# Substitutions in a minibinder against the acyl-CoA thioester hydrolase YbgC

The target was acyl-CoA thioester hydrolase YbgC from Pseudomonadota.

Target sequence: MTNTAHIANAHHQWQVRVYWEDTDAGGIVFYANYLKFFERARTEWLRTLGLQQAHMQQALGGMFVVSDTSVRYHRPSRLDDALQIYTELVVCGKATLTLKQSAWLDTDLVSEARIRIGWVNSHTLKPTRLPSALLDTLVNAPRT

Starting binder: MEERLELPGLVIVRDGNWVSIRHPYGDPEAREELRRALAARGLADEVEPVFASPPLAELFERFLRIFDRLRRS

Predicted structure:
Amino acid sequence: MTNTAHIANAHHQWQVRVYWEDTDAGGIVFYANYLKFFERARTEWLRTLGLQQAHMQQALGGMFVVSDTSVRYHRPSRLDDALQIYTELVVCGKATLTLKQSAWLDTDLVSEARIRIGWVNSHTLKPTRLPSALLDTLVNAPRT
Amino acid sequence: MEERLELPGLVIVRDGNWVSIRHPYGDPEAREELRRALAARGLADEVEPVFASPPLAELFERFLRIFDRLRRS
């Protein structure tokens, strides 16, 4: 699959520069840190939609919680690499979202993930239906 | 080669360069079942950090540590 196909389906693109703090003793990005890159990208995507995470919790009484994470690690990345992170909303359900995210170094796929996040009531921690305004915003989110 | 760990409310699968983790979210009963399962296997020290709602990267890392510890025992 080419980088063009991933761009064509994406809702959001975010660049991350690899810093020393992201690498291990071998000079390669520590595998769990790709999830930090993906998490920052999700946060920035929601921000482009007018959705600030702390404000949503206060205003809507709910919060997003990750339930399923699948990650594939194709090749390493190193200090000073500029990774392009693509985010795609692939399923928008009544109480959950499924996202596809990928990290690229130029045309090389470094890592990819499928992440399911659920909306929960912040007091009971039980899954609950997305508020209609939030659902409408997500369903109508533009692609890049 | 696929390696799999299943606990109440937690499924971890590793297959070559692929990792998948399913875990409880927003369900106190499922979280308590997982808490008991971890404690019964000598992993009580992992219980509170897992449920303190850490960033995903930290949570992922802890689940993989749990996977490794249980495979050694």
């Amino acid at each position: 699959m080419t980088n063009t196909a991933h761009i064509a389906n994406a809702h959001h693109q975010w660049q991350v520069r690899v810093y020393w703090e992201d690498t291990d003793a071998g000079g390669i990005v520590f595998y769990a840190n790709y999830l930090k890159f993906f998490e920052r990208a999700r946060t920035e995507w929601l921000r482009t939609l007018g959705l600030q995470q702390a404000h949503m919790q206060q205003a809507l009484g709910g919060m997003f919680v990750v339930s399923d994470t699948s990650v594939r690690y194709h090749r390493p990345s190193r200090l000073d690499d500029a990774l392009q992170i693509y985010t795609e909303l692939v399923v928008c359900g009544k109480a959950t979202l499924t996202l596809k995210q990928s990290a690229w170094l130029d045309t090389d796929l470094v890592s990819e993930a499928r992440i399911r996040i659920g909306w929960v009531n912040s007091h009971t921690l039980k899954p609950t239906r997305l508020p209609s305004a939030l659902l409408d915003t997500l369903v109508n989110a533009p692609r890049t | 080669m696929e390696e799999r760990l299943e606990l109440p409310g937690l499924v971890i699968v590793r297959d070559g360069n692929w990792v998948s983790i399913r875990h409880p979210y927003g369900d106190p009963e499922a979280r308590e079942e997982l808490r008991r399962a971890l404690a019964a296997r000598g992993l009580a020290d992992e219980v509170e950090p897992v449920f303190a709602s850490p960033p995903l990267a930290e949570l992922f890392e802890r689940f993989l540590r749990i996977f490794d510890r249980l495979r050694r025992s």

All structures and outcomes here were computed, and none was measured.

## 1. Arg22Val/Leu64Val

Arg22Val/Leu64Val in the binder greatly weakened predicted binding, so the starting sequence remained the working design. Arg22, on the binder's third strand, had formed a salt bridge with target Asp68, while Leu64, on its third helix, had rested against target Tyr31. Valine has no charge to offer the aspartate and less reach than leucine. The variant could not be placed reliably on the target, and either loss may have been responsible.

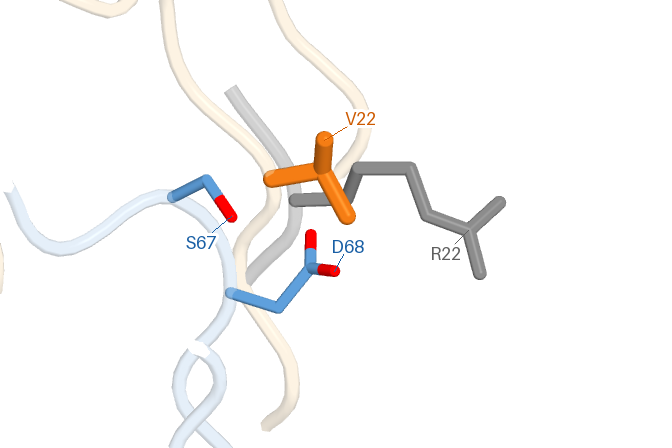
Arg22Val beside target Ser67 and Asp68, with the old side chain gray, the new one orange and target residues blue. Only one of the repeated predictions is pictured each time, with dashes for its possible hydrogen bonds; the description keeps to bonds found in a majority of the models.

## 2. Tyr25Met/Arg31Tyr/Phe60Tyr/Leu64Phe

Introducing Tyr25Met/Arg31Tyr/Phe60Tyr/Leu64Phe brought a decline in predicted binding. Tyr25, in a binder loop, had covered target Val65, Ser67, Gly118, Val120 and Pro127; methionine let go of Val120. On the third helix, Tyr60 gained a hydrogen bond to target Thr69 but lost phenylalanine's contacts with target Tyr31 and Val71. Phe64 still met target Tyr31, and the binder's own new Tyr31 found no lasting partner. Thinner hydrophobic packing plausibly outweighed the new bond.

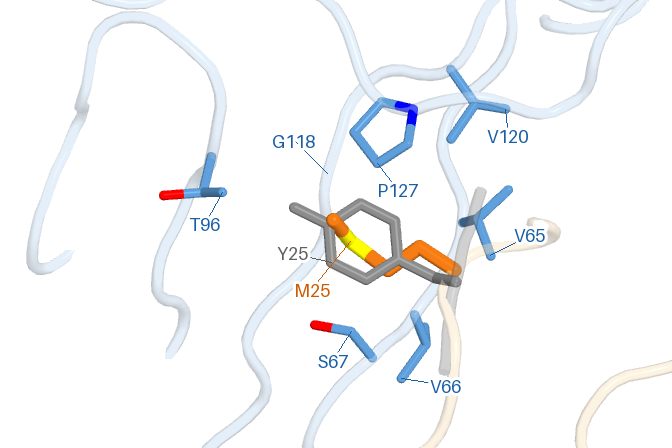
Tyr25Met among target Val65, Ser67, Gly118, Val120 and Pro127.

## 3. Ser20Asp/Tyr25Leu

The outcome of Ser20Asp/Tyr25Leu was a less stable predicted complex, with no dependable binding orientation. Ser20, on the binder's third strand, had hydrogen-bonded to target Ser70. Aspartate put a charge in that position, while leucine gave up the broad ring of Tyr25. Either could have hurt.

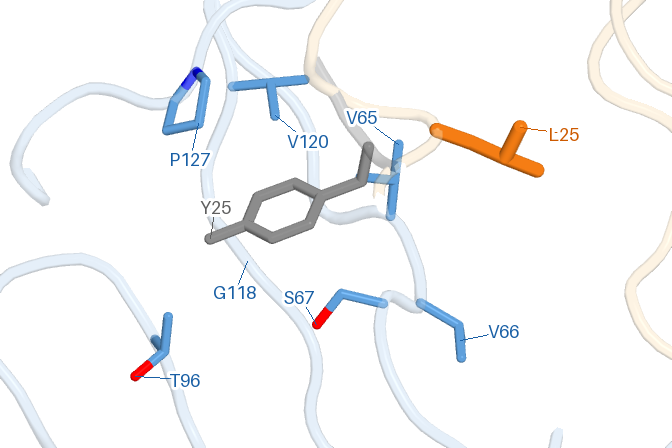
Tyr25Leu near target Val65, Ser67, Val120 and Pro127.

## 4. Glu29Gln/Pro55Asp

Glu29Gln/Pro55Asp came next, and it was predicted to bind more loosely than the working design. Binder position 29 made no steady contact either way. Pro55, just before the third helix, had only grazed target Glu39, whereas aspartate formed a salt bridge with target Lys36. However, binder Tyr25 lost touch with target Ser67, Gly118 and Val120, which may have cost more than the ion pair returned.

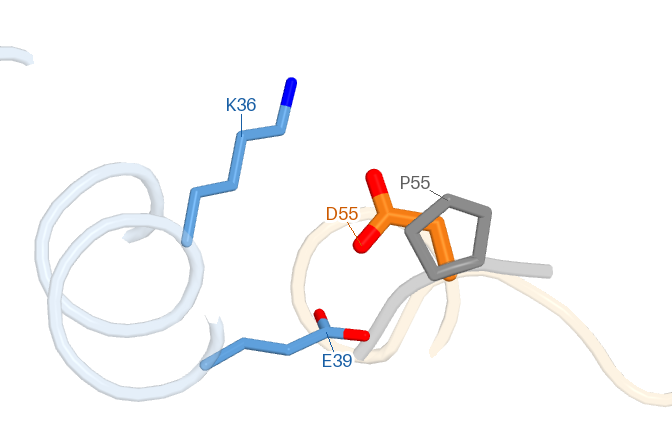
Pro55Asp with target Lys36 and Glu39.

## 5. Glu29Arg/Glu61Gln

The Glu29Arg/Glu61Gln variant, modelled with the target, seemed no different as a binder and was not kept. Even with its charge reversed, binder position 29 found no stable partner. On the third helix, Gln61 preserved glutamate's contact with target Phe30 and added Ala32, suggesting that this position did not need a charge.

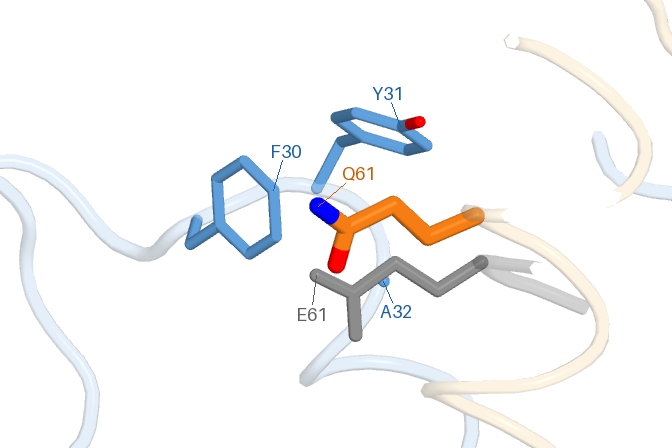
Glu61Gln beside target Phe30, Tyr31 and Ala32.

## 6. Val19Thr/Ile21Thr/Tyr25Leu/Asp27Ala

Following Val19Thr/Ile21Thr/Tyr25Leu/Asp27Ala, predicted binding was reduced. Both threonines kept the binder strand's backbone hydrogen bonds to target Val71 and Thr69, as might be expected of β-branched residues. The visible losses were in the loop: Leu25 reached only target Val65, and Ala27 could not replace aspartate's salt bridge with target Lys126. New contacts from binder Trp18 to target Val71 and Glu112 apparently did not compensate.

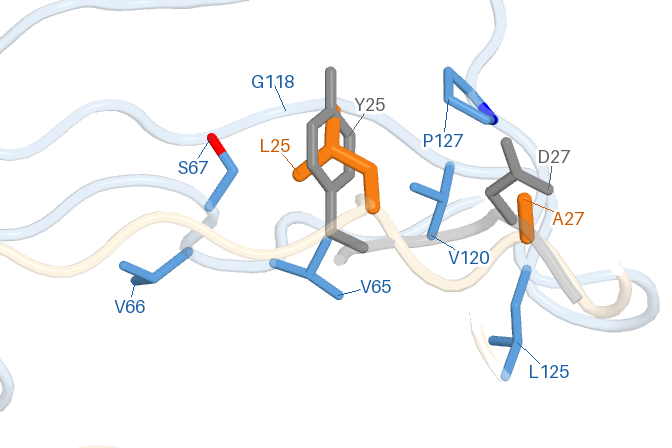
Tyr25Leu and Asp27Ala with target Val65, Val120, Leu125 and Pro127.

## 7. Asp27Ile/Pro28Ala

Asp27Ile/Pro28Ala in the binder weakened predicted binding. Ile27 traded the salt bridge with target Lys126 for a nonpolar contact with Pro127. Pro28, at the start of the binder's first helix, had brushed target Thr124, and alanine made no steady contact. Binder Asn17 also lost its hydrogen bond to target Arg72. The missing polar bonds or the loss of proline's rigidity could explain the decline.

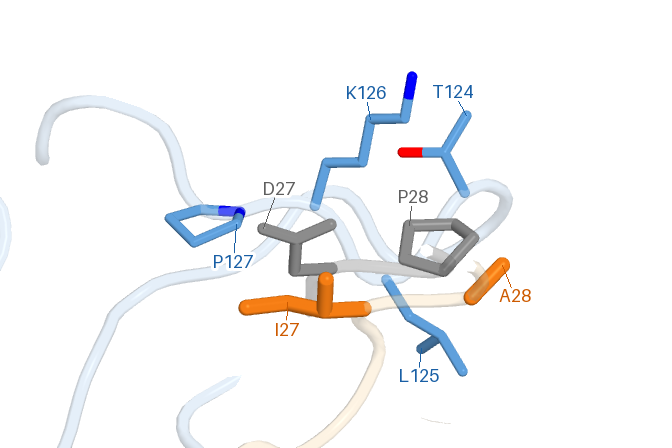
Asp27Ile and Pro28Ala alongside target Thr124, Leu125, Lys126 and Pro127.

## 8. Val19Tyr/Pro55Tyr/Phe60Lys/Leu64Trp

Introducing Val19Tyr/Pro55Tyr/Phe60Lys/Leu64Trp produced a steep decline in predicted binding and left no trustworthy pose. Binder Phe60 had sat against target Tyr31, Leu35, Thr69 and Val71, a largely nonpolar surface poorly suited to lysine's charge. The other substitutions added bulky rings on the pairing strand, before the third helix and next to target Tyr31, so crowding may also have contributed.

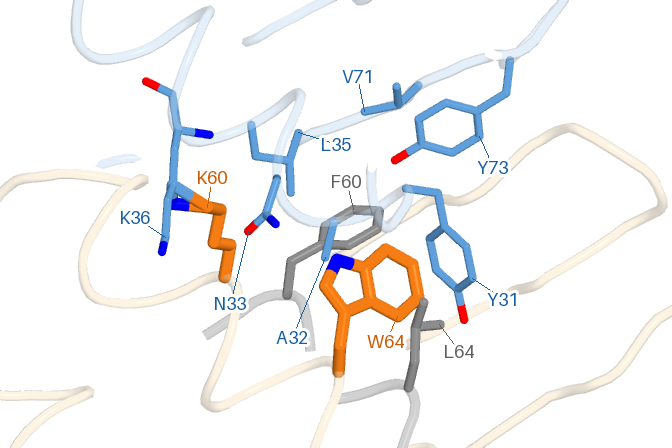
Phe60Lys and Leu64Trp near target Tyr31, Leu35, Val71 and Tyr73.

## 9. Asn17Met/Ile21Leu/Arg22Gln/Leu64Phe

The outcome of Asn17Met/Ile21Leu/Arg22Gln/Leu64Phe was a much less stable predicted complex, whose geometry was too uncertain to read. Asn17, in the loop entering the binder's third strand, had hydrogen-bonded to target Arg72 and the backbone of Tyr73. Methionine's side chain cannot stand in for that amide, and Gln22, although polar, cannot form a salt bridge with target Asp68. These effects could not be separated from the changes at binder positions 21 and 64.

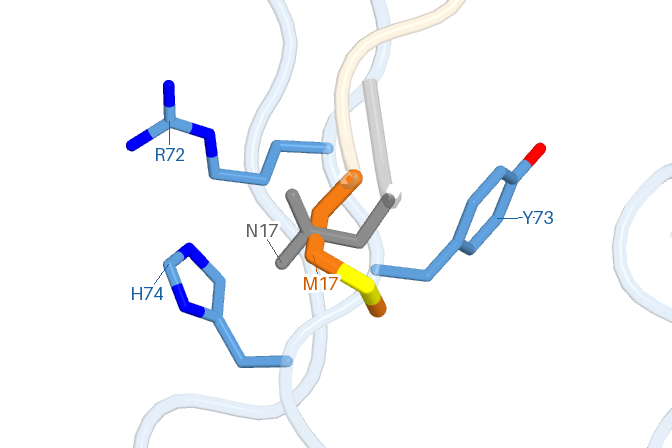
Asn17Met beside target Arg72, Tyr73 and His74.

## 10. Arg22Ile/Leu64Phe

Next came Arg22Ile/Leu64Phe, predicted to bind far more loosely than the working design, with no reliable placement. Binder Phe64 had been compatible with a defined complex in variant 2, where it still met target Tyr31. That shifted suspicion toward losing Arg22 and its pairing with target Asp68, although arginine was never replaced alone.

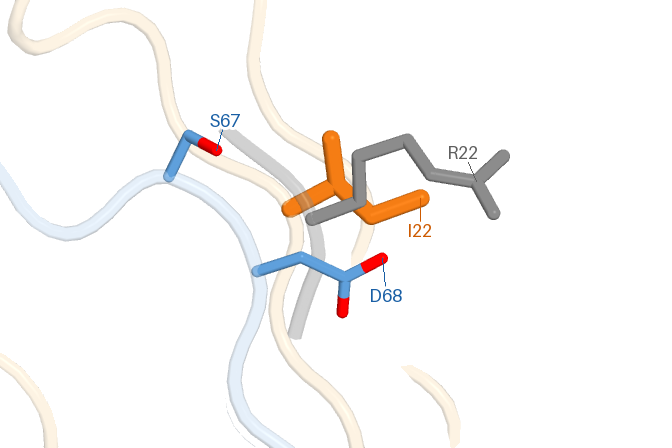
Arg22Ile next to target Ser67 and Asp68.

## 11. Leu56Ala/Glu61Gln

The Leu56Ala/Glu61Gln variant seemed about as strong a binder when modelled, and was not kept. Leu56, early in the binder's third helix, had touched target Leu35 and Val66 and made a backbone hydrogen bond to Glu39. Alanine retained only Val66, while Gln61 again added target Ala32. A large side chain at position 56 appeared dispensable here.

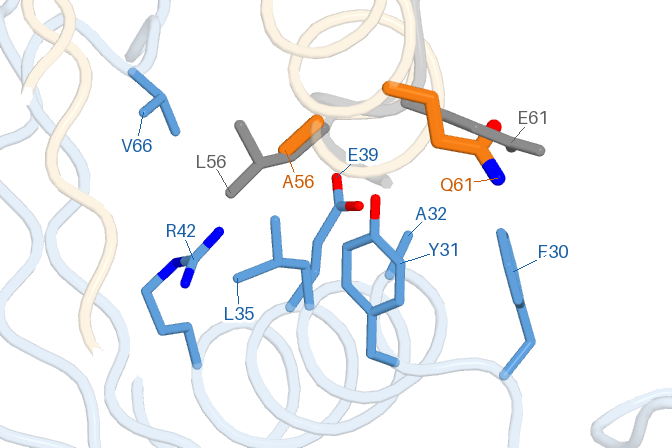
Leu56Ala and Glu61Gln with target Phe30, Ala32, Leu35, Glu39 and Val66.

## 12. Val19Ile/Leu64Met

Following Val19Ile/Leu64Met, predicted binding was enhanced, and this variant became the working design. Ile19 kept the backbone pairing with target Val71, Met64 stayed against target Tyr31, and binder Ser20 lost its hydrogen bond to target Ser70. Those contacts did not explain the gain. Slightly larger isoleucine or more flexible methionine may have fitted better, but neither was tested alone.

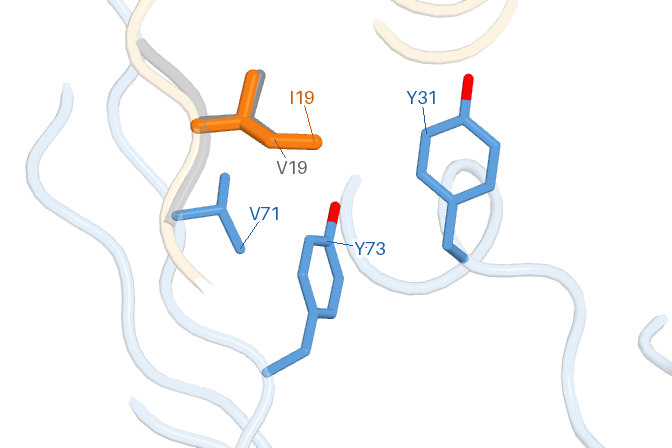
Val19Ile near target Tyr31, Val71 and Tyr73.

## 13. Arg22Ile/His23Thr/Pro55Tyr/Phe60Tyr

Arg22Ile/His23Thr/Pro55Tyr/Phe60Tyr in the binder sharply weakened predicted binding. Ile22 only skimmed target Ser67 and Asp68, and the salt bridge was gone. Thr23 kept histidine's hydrogen bonds to target Val66 and Ser67, while Tyr55 made no lasting contact. Tyr60 picked up target Ala32 but left Thr69 and Val71, and binder Met64 lost target Tyr31. Despite a new backbone bond from binder Phe51 to target Val66, the result matched the earlier replacements of Arg22.

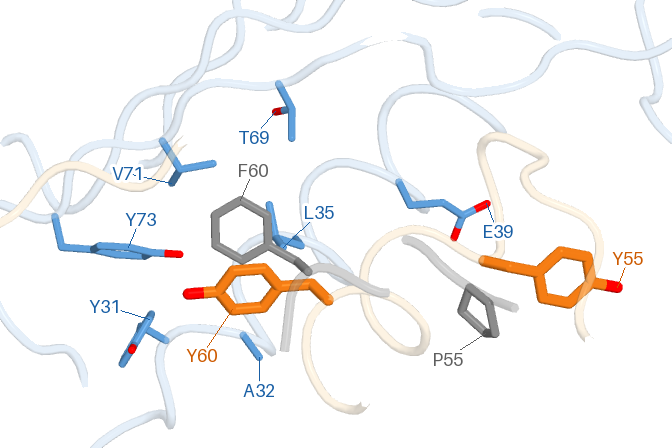
Phe60Tyr and Pro55Tyr with target Tyr31, Ala32, Leu35, Glu39, Thr69 and Val71.

## 14. Ile21Val/Leu56Phe

Introducing Ile21Val/Leu56Phe gave no real shift in predicted binding, so the working design stayed. Val21 preserved the backbone pairing with target Thr69. Phe56 kept target Leu35 and Val66 and reached Thr69, but binder Phe60 withdrew from target Thr69 and Val71. Packing seemed to have been redistributed, and other new contacts, such as binder Ile19 against target Tyr31, brought no net gain.

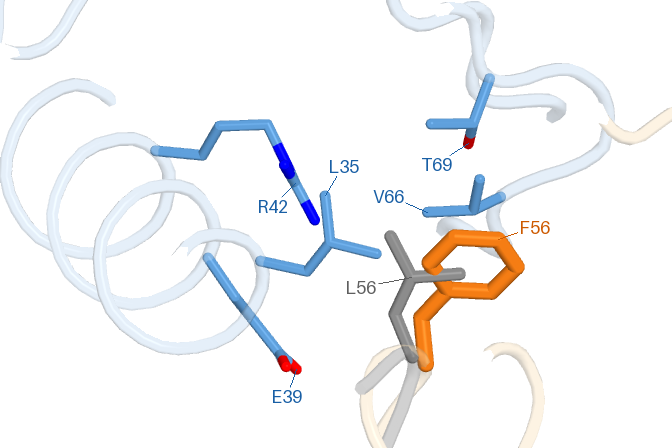
Leu56Phe among target Leu35, Glu39, Val66 and Thr69.

## 15. Asn17Val/Arg22Leu/His23Asn/Leu56Asn

The outcome of Asn17Val/Arg22Leu/His23Asn/Leu56Asn was a heavily destabilized predicted complex with no credible pose. Val17 and Leu22 removed the polar side chains that had engaged target Arg72, Tyr73 and Asp68. Asn56 put an amide where leucine had met target Leu35 and Val66. With so much changed, little could be inferred about binder Asn23.

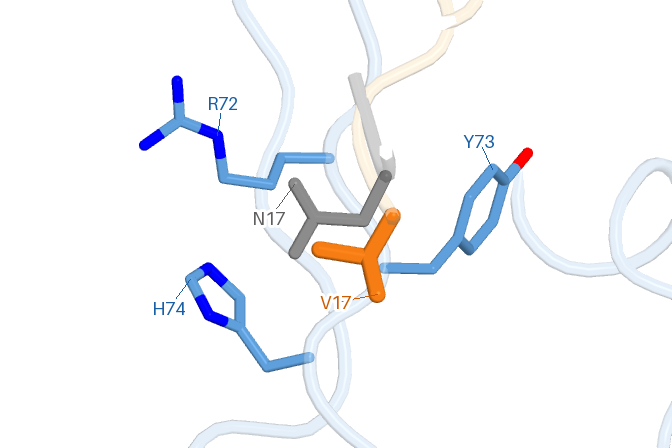
Asn17Val facing target Arg72, Tyr73 and His74.

## 16. Met1Gly/Ile21Val/His23Asn/Leu56Phe

With Met1Gly/Ile21Val/His23Asn/Leu56Phe, the binder was predicted to hold the target more tightly than the working design, and all four substitutions were kept. Val21 still paired with target Thr69, and Phe56 again reached it, but this time binder Phe60 retained target Val71. Binder Trp18 also gained a hydrogen bond to target Ser70.

Comparison with variant 14 pointed to Met1Gly, His23Asn or both, at least in this background. The contacts did not settle which: position 1 had no steady partner, and Asn23 reproduced histidine's interactions with target Val66 and Ser67.

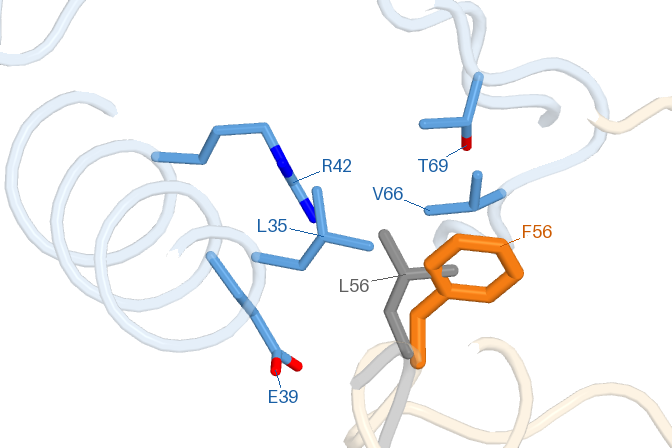
Leu56Phe with target Leu35, Glu39, Arg42, Val66 and Thr69.

## The final design

Variant 16 was the best overall, with a confidently modelled interface and far better predicted binding than the start. It carried Met1Gly/Val19Ile/Ile21Val/His23Asn/Leu56Phe/Leu64Met.

Final binder: GEERLELPGLVIVRDGNWISVRNPYGDPEAREELRRALAARGLADEVEPVFASPPFAELFERFMRIFDRLRRS

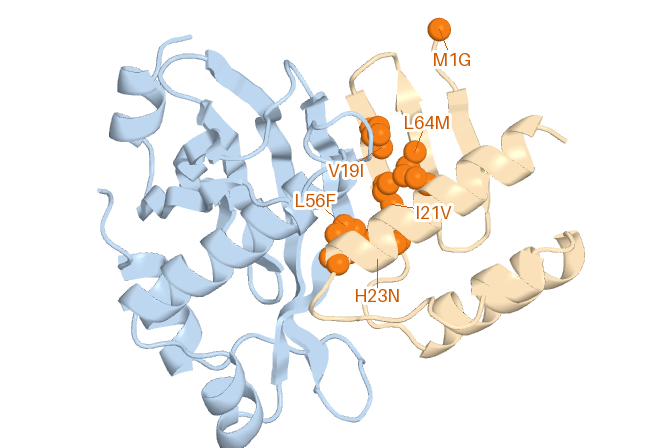
The final complex, with the target pale blue, the binder pale orange and side chains that differ from the start as orange spheres.

## What this target wants

The predictions favored a binder segment, residues 17 to 23, paired through its backbone with the target strand from Val66 to Tyr73. They favored hydrophobic, β-branched residues at binder positions 19 and 21, Asn17 to hydrogen-bond with target Arg72 and Tyr73, and Arg22 opposite target Asp68. Every variant lacking that arginine was predicted to bind far worse, though each had other substitutions too.

In the following loop, the models preferred Tyr25 across target Val65, Ser67, Gly118, Val120 and Pro127. Variants replacing binder Asp27 also fared worse, but its salt bridge was absent from the final model.

On the third helix, they favored Phe60 against target Tyr31, Leu35 and Val71, with methionine or leucine at position 64. Position 56 accepted alanine, leucine or phenylalanine, and position 61 did not need its charge.

The predictions argued against neutral replacements for Arg22, nonpolar ones for Asn17, smaller ones for Tyr25, and a hydroxyl or charge at position 60. They also gave no reward for a new salt bridge or hydrogen bond when existing packing was lost alongside it.